User: The target is a bacterial VapC family toxin from a type II toxin-antitoxin system.

Target sequence: MLDTHVWFWYLVGSDRLPPGLRDAIDDALGELWLSPISVWELCMLDERGRVRLEPDRRSWVEEALGRLPLEEASLNREVALVSSEVELAQRDPADRFLAATALVFGLTLLTVDERLTNAPGIPTRSS

Starting minibinder: VNFESMNMPQLFKSLAIQMKVARHNGMNVKKYRPYVRAMFAATTNAQRIRVLKKKLARMPKDLGGKDYEEKVRKVEAQ

Backbone model:
């Protein structure tokens, strides 16, 4: 499962993506997953000027989702319940939902965020 | 499968299916990284797209020969 920044960096070919994660994503083609929370979070980053989604958010997201094959890790009731139970150093709602989604779907979360990689019991890969 | 008629999203999906078959076979998928990277490079270059299509057409032999289509059905049913 890709976190929001890893998904964005992979698609745009950013040097910010660690080479080890890029290799892991390449190796996992056909078994890549994305949460709807990452789509929402990327839209919020664009609204805040942290990224730029040209020509607009909807067009960018639709093209991105049409290009890279991804399974949808749905935001369901179990993800919502588990998100209330995860132990994270920060209380960022997006991080809680991403962690909960990885647990519910039995996925490894590809992320560089140390708040997630240091979280006990959350399966992550950062390189 | 007719790779010559595929657009780029269809080629990505086809490669994704072939990668799933490779993993199902217990194969080391690292040797297919150049194929994935070529997909990202082959957006507008007709020669690169043609070379990529030829490489994808050869993968069924490497992935299972006569059993390949059955393996594809298994991974697509998931």
């Amino acid at each position: 499962m890709l976190d929001t920044h890893v998904w964005f960096w992979y698609l745009v070919g950013s040097d910010r993506l660690p080479p080890g994660l890029r290799d892991a994503i390449d190796d996992a083609l056909g078994e890549l997953w994305l949460s709807p929370i990452s789509v929402w979070e990327l839209c919020m980053l664009d609204e805040r000027g942290r990224v730029r989604l040209e020509p607009d958010r909807r067009s960018w997201v639709e093209e991105a989702l049409g290009r890279l094959p991804l399974e949808e890790a749905s935001l369901n009731r179990e993800v919502a319940l588990v998100s209330s139970e995860v132990e994270l150093a920060q209380r960022d709602p997006a991080d809680r939902f991403l962690a909960a989604t990885a647990l519910v779907f039995g996925l490894t979360l590809l992320t560089v965020d140390e708040r997630l990689t240091n979280a006990p019991g959350i399966p992550t890969r950062s390189s | 499968v007719n790779f010559e008629s595929m657009n780029m999203p269809q080629l990505f999906k086809s490669l994704a299916i072939q990668m799933k078959v490779a993993r199902h076979n217990g194969m080391n998928v690292k040797k297919y990284r150049p194929y994935v990277r070529a997909m990202f490079a082959a957006t507008t270059n007709a020669q690169r797209i043609r070379v990529l299509k030829k490489k994808l057409a050869r993968m069924p032999k490497d992935l299972g020969g006569k059993d390949y289509e059955e393996k594809v059905r298994k991974v697509e049913a998931q």

All structures and binding effects here are predicted, not measured.

Does Pro9Ala/His24Arg/Arg37His in the binder help or hurt?

Expert: It hurts predicted binding. Binder Arg37, on helix 2, forms salt bridges with target Asp23 and Asp26, which a shorter, mostly neutral histidine would struggle to keep. The mutant has no reliable pose to confirm this, and the starting design remains the parent.

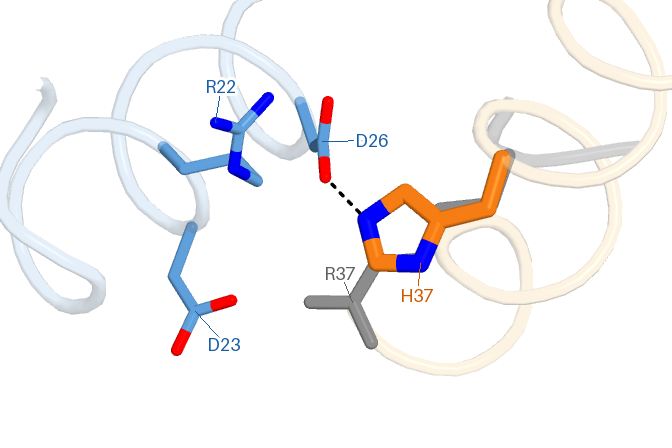
Arg37His, with the old side chain gray, the new one orange, and target Arg22, Asp23 and Asp26 blue. Dashes in these pictures mark polar contacts in a single prediction; the text goes by what most predictions agree on, which may be fewer bonds.

User: Imagine the parent with Pro9Ala/Lys13Gln/His24Arg/Pro60Lys. How does its affinity compare?

Expert: Predicted affinity is much higher, and this becomes the parent. On helix 1, binder Arg24 gains a salt bridge to target Glu31, where histidine had no lasting contact, and binder Lys20 shifts onto that same glutamate. Ala9 and Gln13 only graze the target, and Lys60 has no steady partner. Replacing two helical prolines may also stabilize the binder, but no substitution is tested alone.

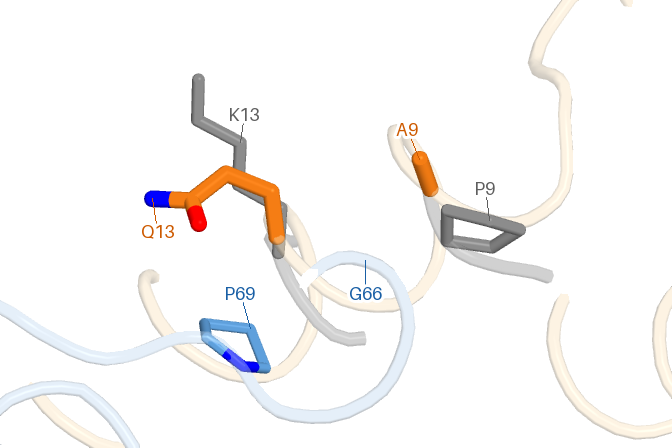
Pro9Ala/Lys13Gln beside target Gly66 and Pro69.

User: Would Ala9Gln/Gln13Phe/Ala16Leu/Arg33Lys make a stronger or weaker binder?

Expert: Much weaker, by prediction, with no dependable pose. In the parent, small Ala16 sits against target Leu29 and Pro69, where leucine may not fit. Lysine keeps binder Arg33's charge but may not bridge both target Asp23 and Asp27.

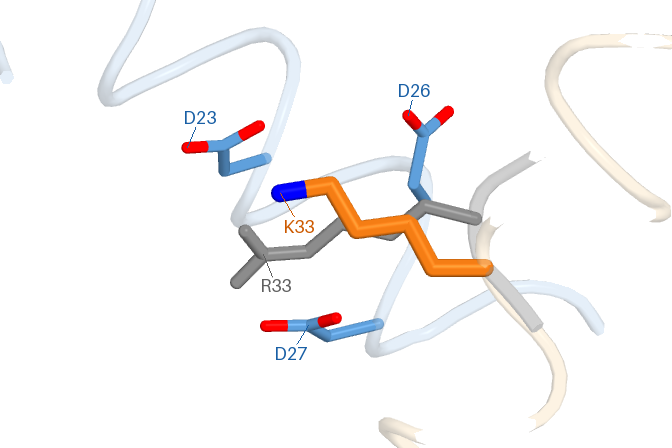
Arg33Lys with target Asp23, Asp26 and Asp27.

User: Is the Ser5Ala/Pro34Lys/Phe40Tyr mutant worse than the parent?

Expert: Yes, it is predicted to be far worse. Binder Tyr40 still rests on target Tyr10 but trades packing against target Arg67 for a hydrogen bond to its backbone. Binder Phe12 and Ala16 lose target Pro69 and Leu29, respectively. Binder positions 5 and 34 make no steady contact, though indirect effects are possible.

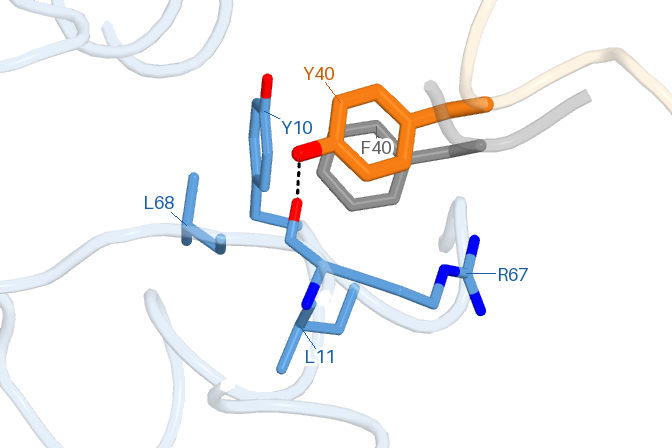
Phe40Tyr with target Tyr10 and Arg67.

User: Does Arg37His/Phe40Tyr/Gly64Lys help or hurt?

Expert: It hurts badly in the prediction, leaving the pose uncertain. Histidine again replaces the binder arginine that pairs with target Asp23 and Asp26, so lost charge attraction is a plausible cause.

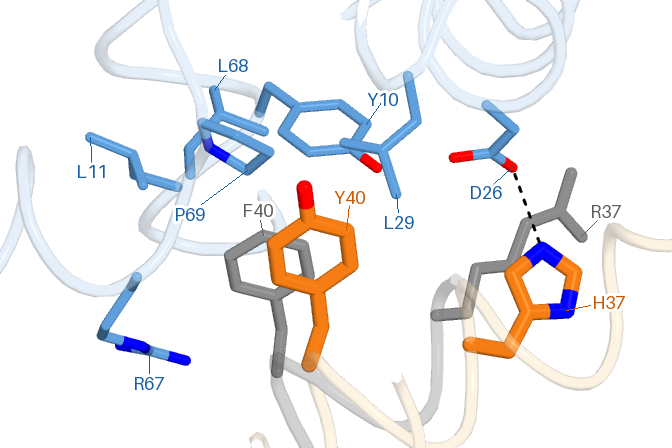
Arg37His/Phe40Tyr with target Tyr10, Asp26 and Arg67.

User: Suppose the parent carries Phe12Ile/Arg24Tyr/Arg33Met/Phe40Ala. What happens to affinity?

Expert: Computed affinity is far lower, and no clear pose emerges. The binder gives up two arginines that pair with target Glu31, Asp23 and Asp27, plus both rings lying against target Arg67. Charge pairing and packing probably suffer together.

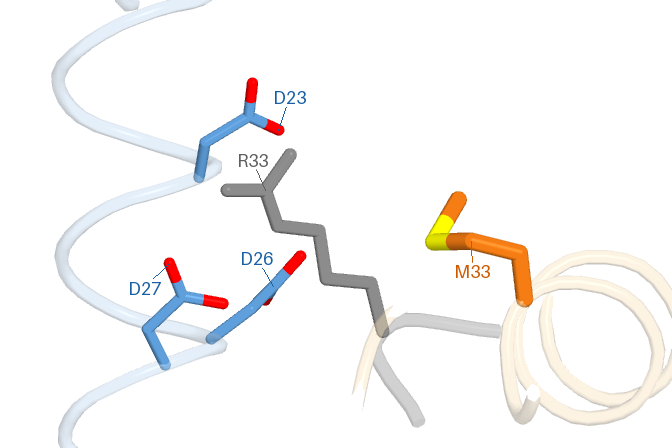
Arg33Met overlaid on the parent's pose, with target Asp23, Asp26 and Asp27.

User: Is the binder stronger or weaker with Phe12Glu/Arg23Phe/Arg37His/Met39Trp?

Expert: Much weaker, as modelled, with no trustworthy placement. The parent's Arg23 hydrogen-bonds to the backbone of target Asp27 and Leu29 and pairs with Glu31; phenylalanine can do neither. Removing binder Phe12's ring and Arg37's charge may compound the loss.

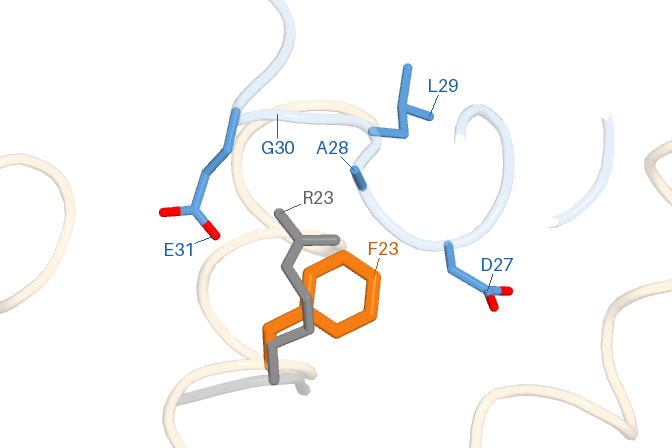
Arg23Phe overlaid on the parent's pose, with target Asp27, Leu29 and Glu31.

User: Does Leu15Ile/Arg24Lys/Arg33Tyr/Phe40Met bind worse than the parent?

Expert: Yes, predicted binding is far worse. Binder Lys24 loses target Glu31 despite staying positive, suggesting that arginine's reach matters. Binder Tyr33 hydrogen-bonds to target Asp27 but forfeits both salt bridges. Binder Ile15 and Met40 preserve their positions' packing, while Ala16 loses target Leu29 and Pro69.

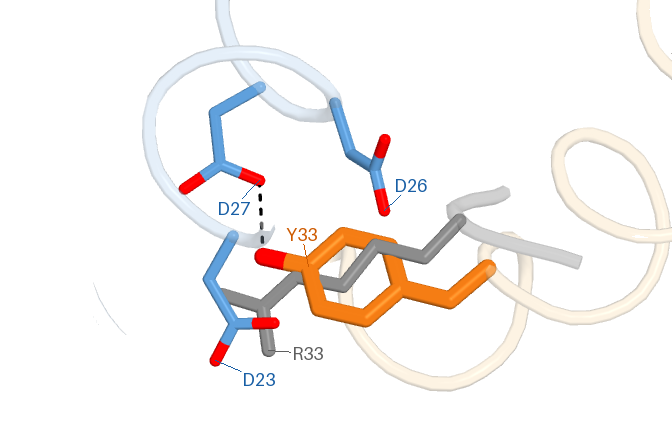
Arg33Tyr with target Asp23, Asp26 and Asp27.

User: Does Ser5Ala/Phe40Tyr/Arg58Gln help or hurt?

Expert: It is expected to hurt greatly. Binder Tyr40 again gains the backbone hydrogen bond to target Arg67 while losing packing there, and binder Ala16 and Arg33 slip off target Leu29 and Asp26, respectively. The other substituted positions lack steady contacts, so the size of the drop is poorly explained.

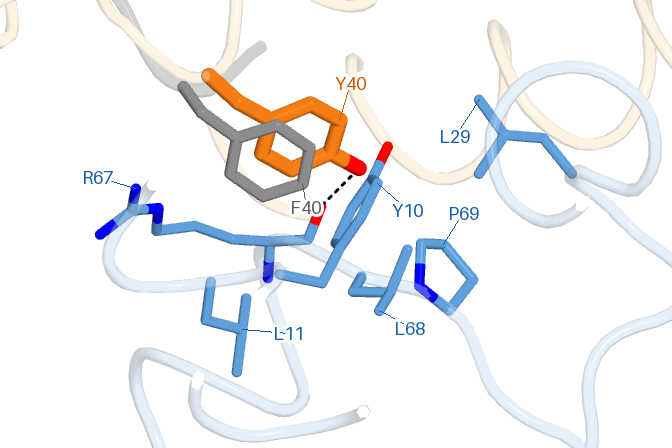
Phe40Tyr with target Tyr10, Leu29 and Arg67.

User: Picture the parent with Phe12His/Met19Phe/Lys30Asn. How does affinity compare?

Expert: It is predicted to be much lower, without a settled pose. On the parent's helix 1, Phe12 lies against target Arg67 and Pro69, and Met19 against Asp27 and Leu29. Histidine may be too polar for the first site, and phenylalanine too rigid for the second.

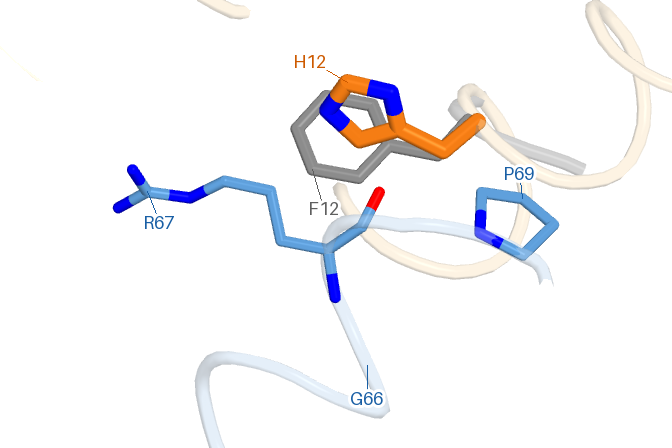
Phe12His overlaid on the parent's pose, with target Gly66, Arg67 and Pro69.

User: Would you call Arg24Gln/Arg37Met/Arg48Ile stronger or weaker?

Expert: Far weaker in the prediction, with the pose unresolved. Replacing binder Arg48 removes a positive charge near target Arg67, but any relief seems outweighed by removing the arginines that bridge to target Glu31, Asp23 and Asp26.

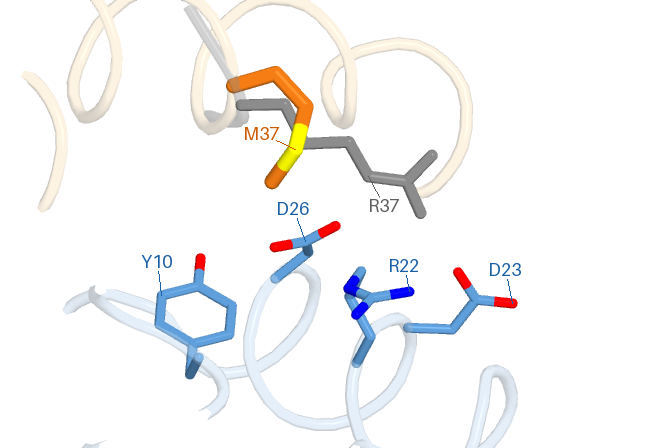
Arg37Met overlaid on the parent's pose, with target Arg22, Asp23 and Asp26.

User: Is Glu4Asp/Gln13Glu/Phe40Gln worse than the parent?

Expert: Yes, computed binding is much worse. Polar binder Gln40 keeps target Tyr10 but loses Arg67, Glu13 no longer brushes target Pro69, and binder Arg24's salt bridge disappears. Extra negative charge may also suit this acidic site poorly.

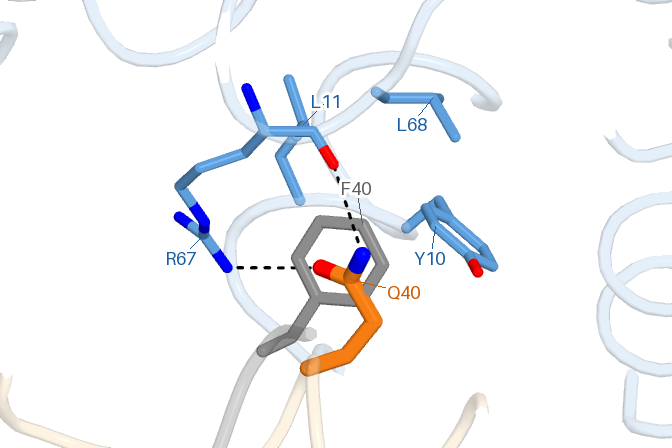
Phe40Gln with target Tyr10 and Arg67.

User: Does Arg24His/Val36Leu/Arg37Lys help or hurt?

Expert: It sharply hurts predicted binding. Binder Leu36 touches target Asp26 and Leu29, as valine does. However, binder His24 loses target Glu31, and Lys37 bridges only target Asp23 where arginine also holds Asp26. Arginine's broad charged tip appears better suited to spanning two carboxylates.

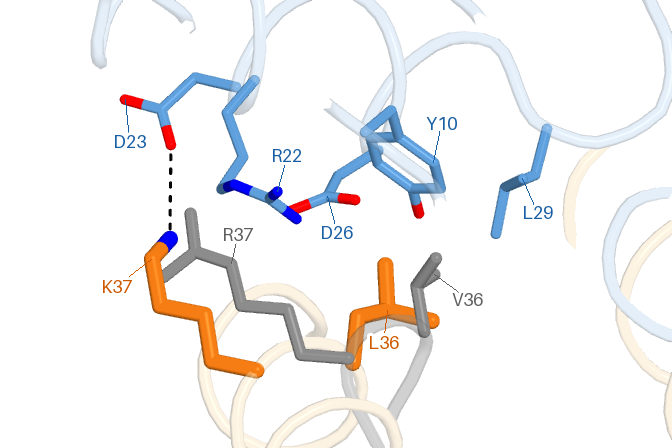
Val36Leu/Arg37Lys with target Asp23, Asp26 and Leu29.

User: Imagine changing only Ala16Met/Arg33Tyr/Met39Ala/Phe40Leu. Where does affinity land?

Expert: Far below the parent's, by prediction, with no convincing pose. Tyrosine cannot replace binder Arg33's salt bridges, methionine may crowd Ala16's place against target Leu29 and Pro69, and leucine offers target Tyr10 no aromatic partner.

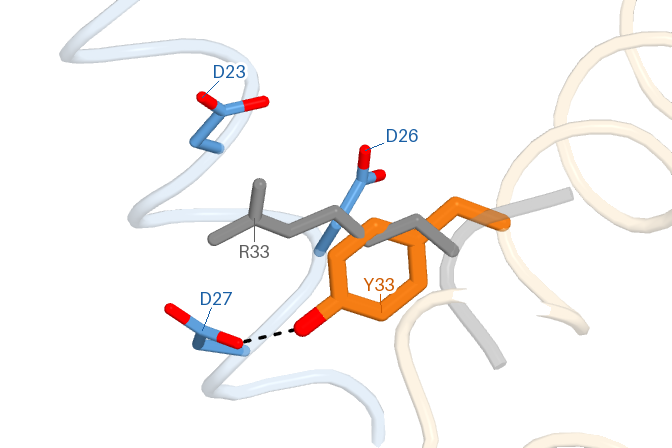
Arg33Tyr beside target Asp23, Asp26 and Asp27.

User: Would Lys20Ala/Arg23Ile/Val29Ile/Lys30Gly strengthen or weaken binding?

Expert: It is expected to weaken it greatly, and the pose is uncertain. The binder sheds three positive charges near target Asp27 and Glu31. Isoleucine's side chain also cannot reproduce binder Arg23's hydrogen bonds to the target backbone, which likely contributes.

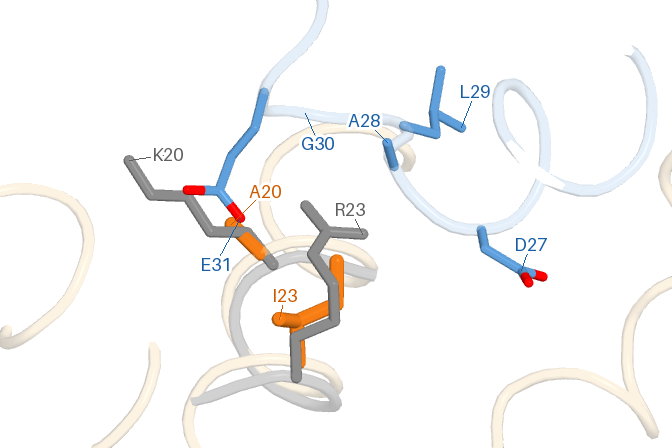
Lys20Ala/Arg23Ile overlaid on the parent's pose, with target Asp27, Leu29 and Glu31.

User: Is the Gln18Met/Phe40Tyr/Lys71Ile mutant worse than the parent?

Expert: No, it is predicted to bind better, and becomes the parent. Here binder Tyr40 hydrogen-bonds to target Arg67's backbone while retaining packing on both Arg67 and Tyr10. Binder Met8, Ala9 and Gln13 settle against target Arg67, Gly66 and Pro69, respectively, and binder Arg48 no longer sits near Arg67's like charge. Binder Ala16 and Arg33 do lose some packing.

Met18 and Ile71 have no steady target contact but might act through the binder's fold. Since Phe40Tyr also appears in much poorer mutants, it cannot take sole credit.

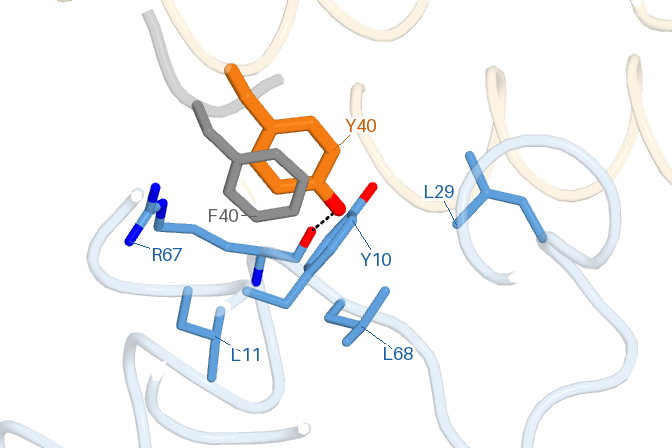
Phe40Tyr with target Tyr10, Arg67 and Leu68.

User: Does Ala16Gly/Arg23Ser/Arg24Asp/Arg33Tyr help or hurt?

Expert: It severely hurts modelled binding, and no reliable pose remains. Three salt-bridging arginines are gone, and binder Asp24 may repel target Glu31. Glycine could also loosen helix 1.

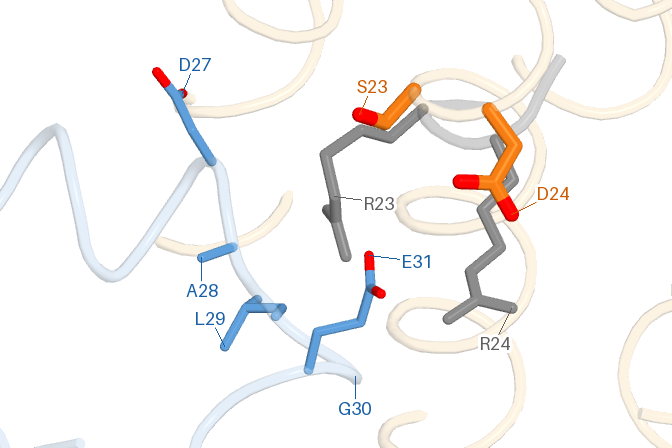
Arg23Ser/Arg24Asp overlaid on the parent's pose, with target Asp27, Leu29 and Glu31.

User: Consider the parent with Phe12Thr/Met19Tyr/Arg37Asn. How does affinity compare?

Expert: Expected affinity is much lower, with the placement unclear. Threonine probably covers less of target Arg67 than binder Phe12 does, tyrosine may fit poorly against target Asp27 and Leu29, and neutral asparagine cannot form binder Arg37's salt bridges.

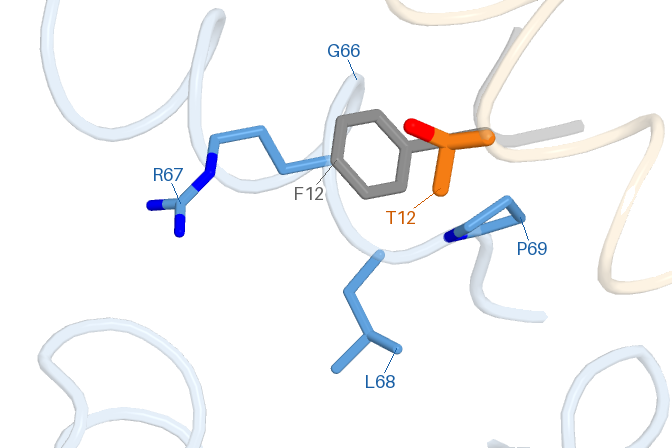
Phe12Thr overlaid on the parent's pose, with target Arg67 and Pro69.

User: Would Met8Leu/Lys20His/Tyr40Leu give a stronger or weaker binder?

Expert: A much weaker one, as predicted. Binder Leu40 retains target Tyr10 but loses both packing and hydrogen bonding with Arg67. Binder Leu8 also leaves that arginine, and His20 loses target Gly30 and Glu31. New packing elsewhere on target Leu29, Gly30 and Glu31 apparently fails to compensate.

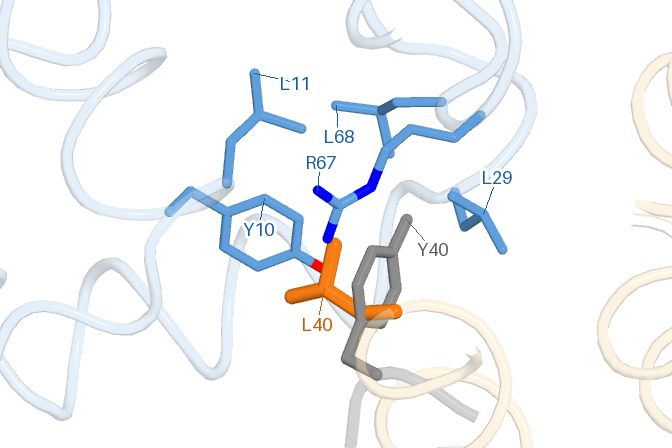
Tyr40Leu with target Tyr10 and Arg67.

User: Which design is best overall?

Expert: The one combining Pro9Ala/Lys13Gln/His24Arg/Pro60Lys with Gln18Met/Phe40Tyr/Lys71Ile. It is predicted to bind far better than the start, with a confidently modelled interface.

Final sequence: VNFESMNMAQLFQSLAIMMKVARRNGMNVKKYRPYVRAMYAATTNAQRIRVLKKKLARMKKDLGGKDYEEIVRKVEAQ

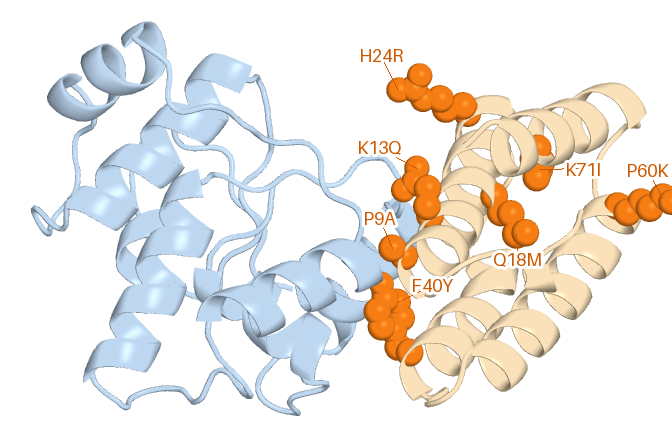
The whole final complex, with the target pale blue, the binder pale orange and side chains differing from the start as orange spheres.

User: What does this target want from a binder?

Expert: The predictions favor arginines facing its acidic patch: binder Arg33 and Arg37 for target Asp23, Asp26 and Asp27, and binder Arg23 and Arg24 for target Glu31, with Arg23 also gripping the backbone. They favor hydrophobic binder Leu15, Met19 and Val36 around target Leu29, and a small Ala16 against target Pro69. Binder Met8 and Phe12 cover target Arg67 alongside an aromatic residue at position 40, which also meets target Tyr10. Tyrosine seems useful there when its hydrogen bond adds to the packing instead of replacing it.

The predictions disfavor replacing those arginines, even with lysine, enlarging binder position 16, or losing the large aromatic rings at 12 and 40. Because every mutant combines substitutions, these individual preferences remain inferences.